The starting design was a 94-residue minibinder that laid its first helix across a largely helical face of the target, a ribbon-helix-helix domain-containing protein from Azospirillum argentinense.

Target sequence: MVSHQDFERVSRQVRLNRGRTTISLERIYWQELEDIAHLSGWPMRRLLIAIERECQNALSNEGKKGRFNFSSALRVWFFDYRRR

Starting binder sequence: DDDDDAIILATILLVAAVARLRPTSADEVIAAAYELAERASKRIGEPFTVRLVERSPDGRSVVLEIKVKDLLFRLTWTRGDDEPRFRLEARRIR

Computed backbone of the complex, before any changes:
Amino acid sequence: MVSHQDFERVSRQVRLNRGRTTISLERIYWQELEDIAHLSGWPMRRLLIAIERECQNALSNEGKKGRFNFSSALRVWFFDYRRR
Amino acid sequence: DDDDDAIILATILLVAAVARLRPTSADEVIAAAYELAERASKRIGEPFTVRLVERSPDGRSVVLEIKVKDLLFRLTWTRGDDEPRFRLEARRIR
Repeated sequence: MVSHQDFERVSRQVRLNRGRTTISLERIYWQELEDIAHLSGWPMRRLLIAIERECQNALSNEGKKGRFNFSSALRVWFFDYRRR
Repeated sequence: DDDDDAIILATILLVAAVARLRPTSADEVIAAAYELAERASKRIGEPFTVRLVERSPDGRSVVLEIKVKDLLFRLTWTRGDDEPRFRLEARRIR
């Protein structure tokens, strides 16, 4: 059951391999990322780096990378992750 | 290198999945890790080999190694007051 706080957009600036980026996600996504990092004992930043690299690799097989929107990629990644 | 990212992420998610089972003993951690590693092996297409490094006599801690290609992950689980109980480290074997 979702609550109104789950829809709150939260923006964080993080330093990833490609430099600083602002990630804007609804709180429900941030909570899941925090849970994965906490449960696995893996740092959040490094978890995000691993997700970014997987998403970039999936997109790069088309030969051309335009501007990479990580917030959008994360939402796609979560959808794919949930249906596995 | 590109495969490394998928392997790292799969291992992080494997450990999170073990943690979500809320194991109360080293034996439960070990059994879950072997089962989930087999599933990860099929999904990734690379063997995830789990090795028991040590287990405390009281069943409150365990160290496992997970080897995938040239990556070695060290998974530590402890049952104590602090409650996150997993630490995961990775290194490349040369």

Along that helix, binder L9, I12, L13 and A16 met a hydrophobic surface that included target I36, W42, L47, I51, W77 and Y81. At either end, binder D5 and R20 formed salt bridges with target R53 and E32, while L88 and A90 on the binder's fourth strand rested against target W42. All structures and outcomes here came from computational prediction, and real binding may differ.

## Variant 1: A6D+A17L+L36K

With A6D+A17L+L36K, predicted binding was greatly enhanced. None of these positions had touched the target steadily before. Now L17, on the first helix, packed against target Y81 and R84, and K36, on the second, hydrogen bonded to that arginine's backbone. D6 made no steady contact. The pose also shifted, giving binder D5 a salt bridge to target R46. Gripping the target's C-terminal end probably helped, though no single mutation could be credited. This became the working design.

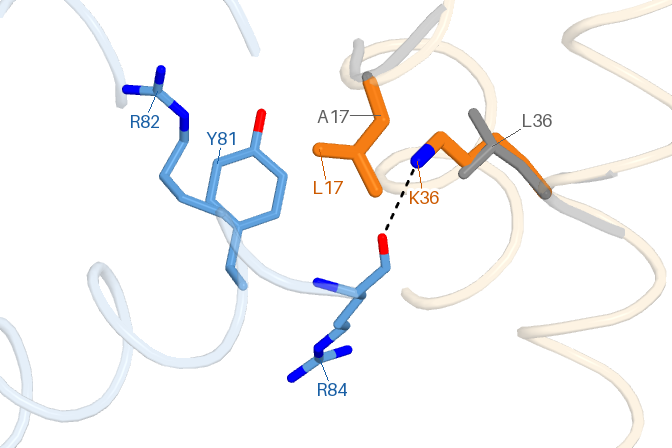
A17L and L36K near target Y81, R82 and R84, with the old binder laid onto the new pose; old side chains are gray, new ones orange and target residues blue. Only one of the repeated predictions is pictured each time, with dashes for its possible hydrogen bonds; a bond that most other predictions lack is treated as absent in the text.

## Variant 2: I12Q+L17N+F86H

Modelled affinity fell with I12Q+L17N+F86H. Q12 still packed on target S40 and W42 and added a hydrogen bond to the serine. N17 bonded to the backbone of target Y81 but lost R84, and position 86 only grazed target L39 either way. The new hydrogen bonds may not have repaid the cost of burying polar amides where hydrocarbon had been.

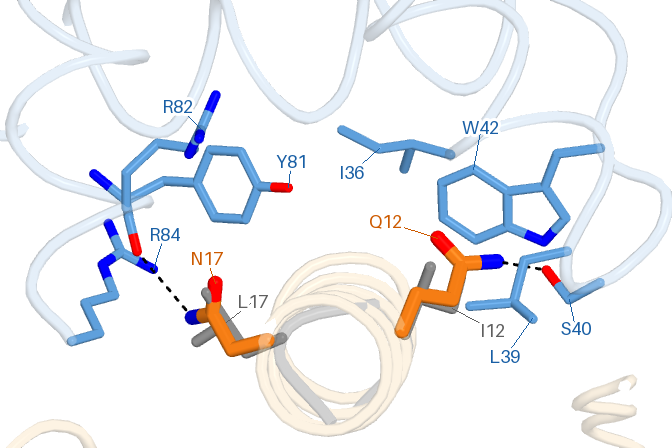
I12Q and L17N beside target S40, W42, Y81 and R84.

## Variant 3: I12N+L13M+R20Q

I12N+L13M+R20Q left the predicted hold far looser, with no reliable pose to inspect. In the working design, I12 had covered target S40 and W42, L13 had nestled among target I36, W77 and Y81, and R20 had paired with target E32. Disturbing two hydrophobic contacts and a salt bridge together was plausibly too much.

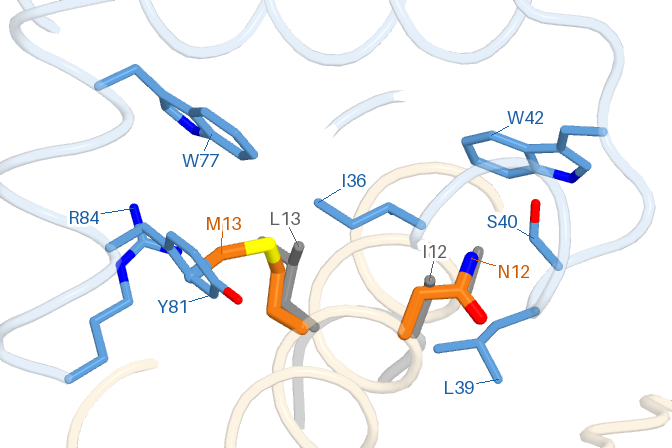
I12N and L13M with target I36, S40, W42, W77 and Y81.

## Variant 4: R20E+R43K+F86Y

With R20E+R43K+F86Y, expected binding dropped sharply, and the model could not place the binder confidently. R20E put a negative charge where target E32 had enjoyed a positive partner, making repulsion a reasonable suspect. However, binder R43 had also bridged to target E54 and D80, and lysine might not reproduce that geometry. F86 had scarcely contacted the target.

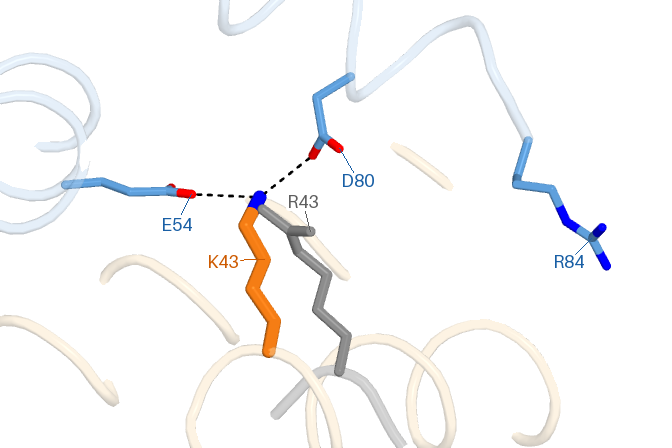
R43K near target E54, D80 and R84.

## Variant 5: D5E+A10Q+V15A

Predicted affinity improved with D5E+A10Q+V15A. The longer E5 kept the salt bridge to target R46 and also lay against W42. Where A10 had made no steady contact, Q10 hydrogen bonded to target E54 and R84, a good use for an amide that both donates and accepts. A15 still packed on target L39, and binder D6 picked up a salt bridge to target R53. The added polar contacts likely contributed, and all three mutations joined the working design.

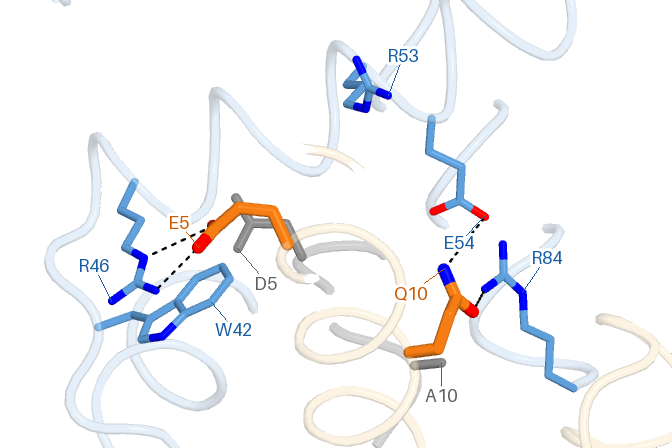
D5E and A10Q among target W42, R46, R53, E54 and R84.

## Variant 6: L13I+L17F+R87I

L13I+L17F+R87I loosened the modelled grip considerably. I13 kept target W77 and Y81 but exchanged I36 for R84, while F17 added target R82 to leucine's contacts. Position 87 remained marginal. Elsewhere, binder E5 and D6 lost their packing on target W42 and R53, so the altered shapes may have seated the helix less well.

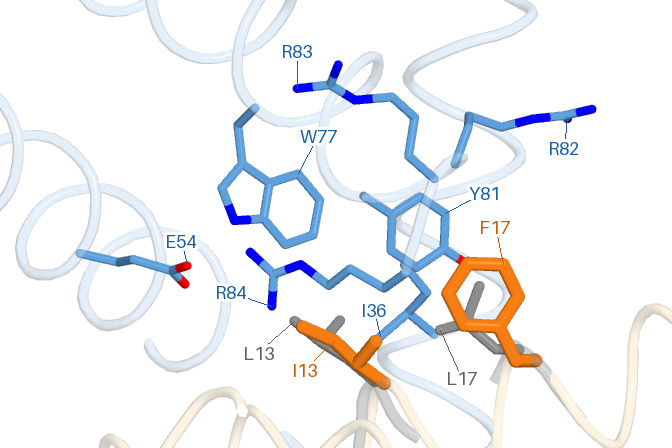
L13I and L17F against target I36, W77, Y81, R82 and R84.

## Variant 7: I12V+F86P+R87D

Computed binding was much weaker with I12V+F86P+R87D. The shorter V12 reached target S40 but no longer W42. P86 still packed on target L39, and D87 had no steady contact, but binder L88 lost its backbone hydrogen bond to target L39. Proline suits strands poorly, so a distorted strand could have mattered alongside the lost tryptophan contact.

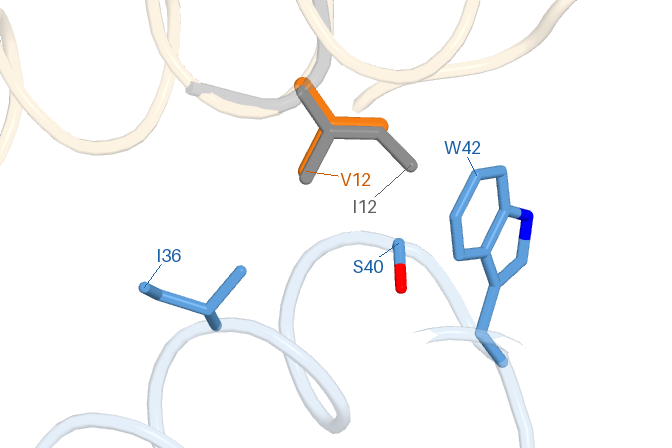
I12V near target I36, S40 and W42.

## Variant 8: E5D+L17Q+R39A

Predicted affinity fell steeply with E5D+L17Q+R39A. D5 preserved both of glutamate's contacts, and Q17 packed on target Y81 and R84 while hydrogen bonding to their backbones. Trimming binder R39, on the second helix, removed its hydrogen bond to the backbone of target R84. That loss and the polarity at 17 were possible causes, though the contacts hardly explained so large a drop.

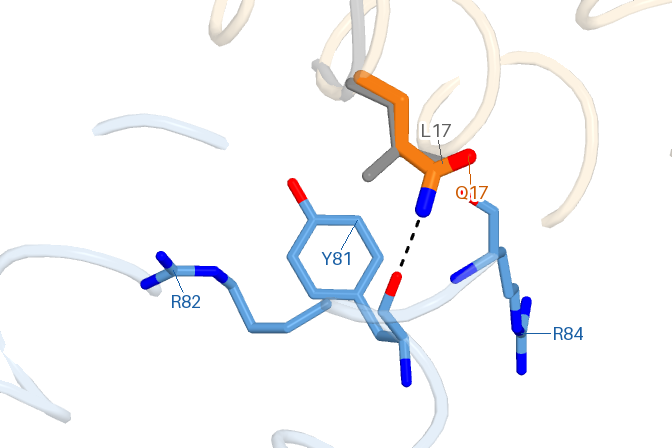
L17Q beside target Y81, R82 and R84.

## Variant 9: D6E+I8A+A15G

D6E+I8A+A15G left the expected hold about as it was. E6 gave up the salt bridge to target R53 and only brushed N57. A8 still touched target W42, while G15 nearly lost target L39. These positions therefore looked fairly forgiving, but the working design stayed unchanged.

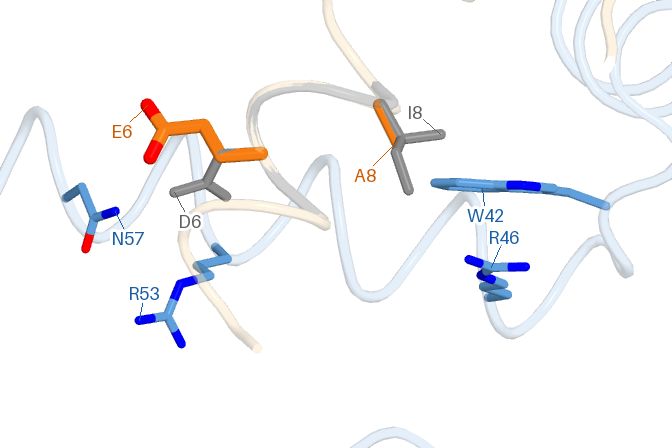
D6E and I8A with target W42, R46, R53 and N57.

## Variant 10: E5D+L17A+R20Y

With E5D+L17A+R20Y, modelled binding was greatly diminished. D5 held target R46 but lost W42, A17 hardly reached target Y81, and Y20 packed on target R82 without replacing the salt bridge to E32. Binder K36 also lost its hydrogen bond. Much of the attachment around the target's C-terminal end had gone, which probably explained the decline.

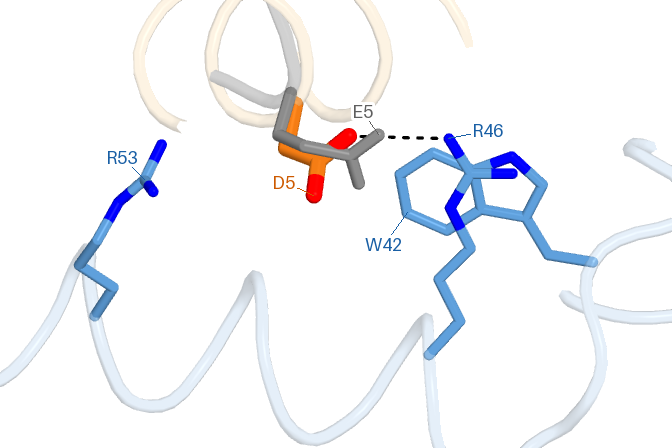
E5D near target W42, R46 and R53.

## Variant 11: E5R+A16M+R20I

Predicted affinity was far lower with E5R+A16M+R20I, and no trustworthy pose emerged. R5 put a positive charge at the position that had paired with target R46, and I20 could not form a salt bridge with target E32. M16 added bulk where alanine had skimmed target I36, L39 and Y81. Any of these could have contributed.

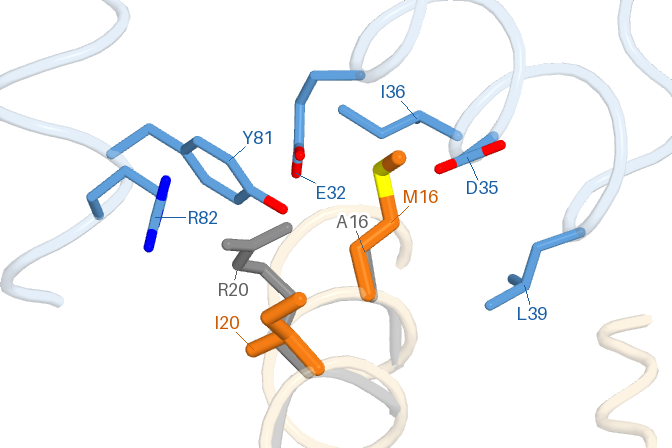
A16M and R20I near target E32, I36, L39 and Y81, with the variant laid onto the earlier design's pose.

## Variant 12: L17H+R39A+L88V

L17H+R39A+L88V weakened the computed hold. H17 packed on target Y81 and R82 and bonded to the tyrosine's backbone, but both it and binder A39 lost target R84. Binder R20 also parted from target E32. V88 kept the backbone hydrogen bond to target L39 and added packing there, so the trouble more likely came from the other two mutations.

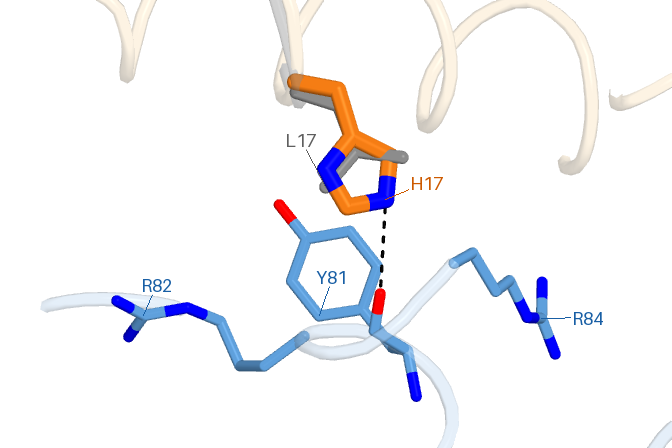
L17H beside target Y81, R82 and R84.

## Variant 13: I8P+L17Q+K36L

Expected binding declined with I8P+L17Q+K36L. Q17 contacted target Y81 but not R84, and binder L36 could not make lysine's hydrogen bond to the R84 backbone. P8 still packed on target W42, yet binder D2 and D6 lost contacts with target R53, perhaps because proline disturbed the start of the helix.

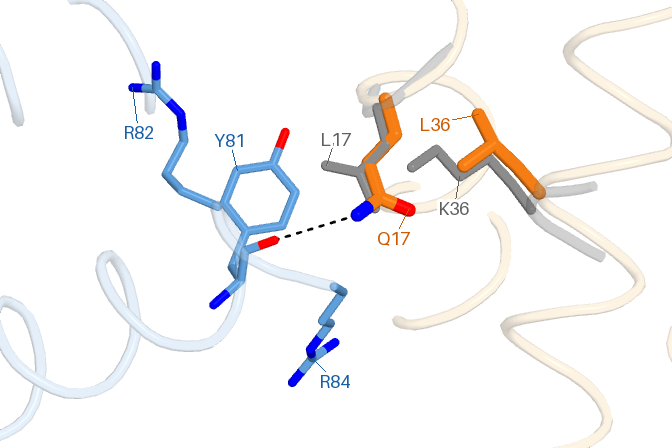
L17Q and K36L near target Y81, R82 and R84.

## Variant 14: I8V+Q10L+L88D

Modelled affinity dropped heavily with I8V+Q10L+L88D, and the binder had no convincing placement. Leucine could not supply Q10's hydrogen bonds to target E54 and R84, and D88 brought a charge next to hydrophobic target L39. I8V, beside target W42, seemed the least likely cause, since alanine had been tolerated there.

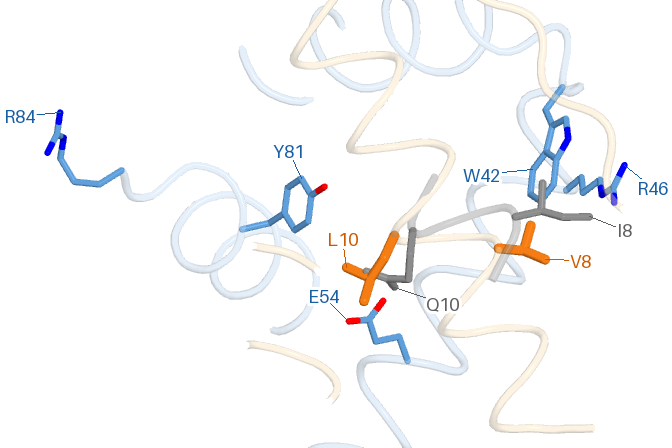
I8V and Q10L with target W42, E54 and R84.

## Variant 15: D6L+L13F+R39Q

D6L+L13F+R39Q left the predicted grip much looser. L6 lost target R53, and binder Q39 only grazed target R84. F13 kept target W77 and Y81 but lost I36, while binder L9 came off target I51. Since the salt bridge at 6 had looked dispensable, a poorly fitting ring at 13 or the missing hydrogen bond at 39 seemed likelier explanations.

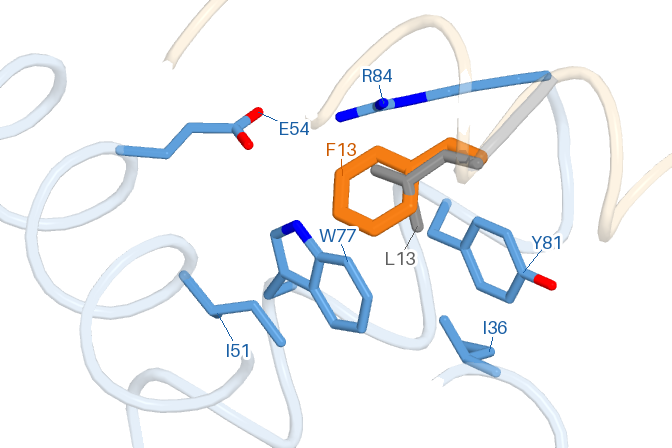
L13F among target I36, I51, W77 and Y81.

## Variant 16: E5I+L9Y+F86M

With E5I+L9Y+F86M, computed binding was essentially unaffected. Y9 kept leucine's contacts with target A50 and I51, extended to W42 and L47, and hydrogen bonded to E54 and W77. Meanwhile I5 lost the salt bridge to target R46, binder L13 slipped off target I36, and M86 packed on target L39 as phenylalanine had. Gains and losses may have cancelled, and these mutations were not kept.

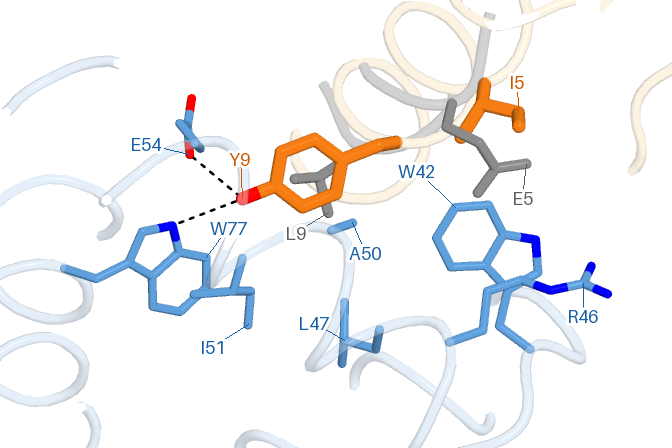
E5I and L9Y against target W42, R46, L47, A50, I51, E54 and W77.

## The final design and what the target wants

The best design was variant 5, carrying D5E+A6D+A10Q+V15A+A17L+L36K. It had a confidently modelled interface and was predicted to bind far better than the start.

Final binder sequence: DDDDEDIILQTILLAALVARLRPTSADEVIAAAYEKAERASKRIGEPFTVRLVERSPDGRSVVLEIKVKDLLFRLTWTRGDDEPRFRLEARRIR

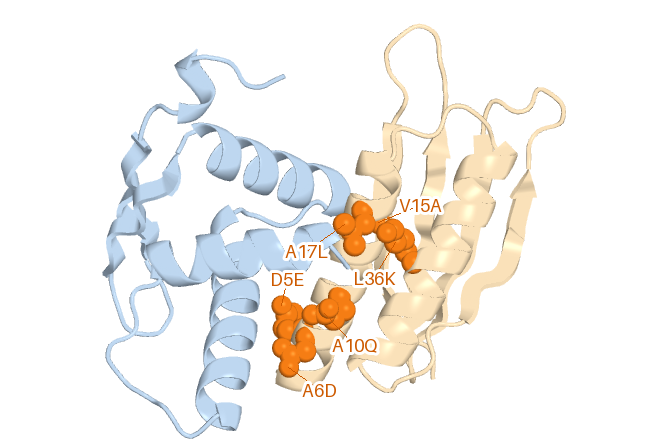
The whole final complex, with the target pale blue, the binder pale orange and side chains that differ from the start as orange spheres.

The predictions favored a hydrophobic stripe on the binder's first helix: I12 against target S40 and W42, L13 among target I36, W77 and Y81, and L17 against target Y81 and R84. Every variant that replaced one of these fared worse, although always alongside other mutations. Position 9 appeared to accept leucine or tyrosine, and positions 6, 8 and 15 had some latitude.

Around that stripe, the model favored R20 facing target E32, Q10 linking target E54 and R84, and the long basic side chains of binder K36 and R39 reaching the target R84 backbone. Acidic residues near the binder's N-terminus suited target R46 and R53, though individual salt bridges there looked expendable. Binder L88 added a backbone hydrogen bond to target L39.

On these predictions, the changes to avoid were polar or smaller residues at 12 and 17, reshaped side chains at 13 and 17, loss or reversal of the charge at 20, a positive charge at 5, and proline in the contacting helix or strand.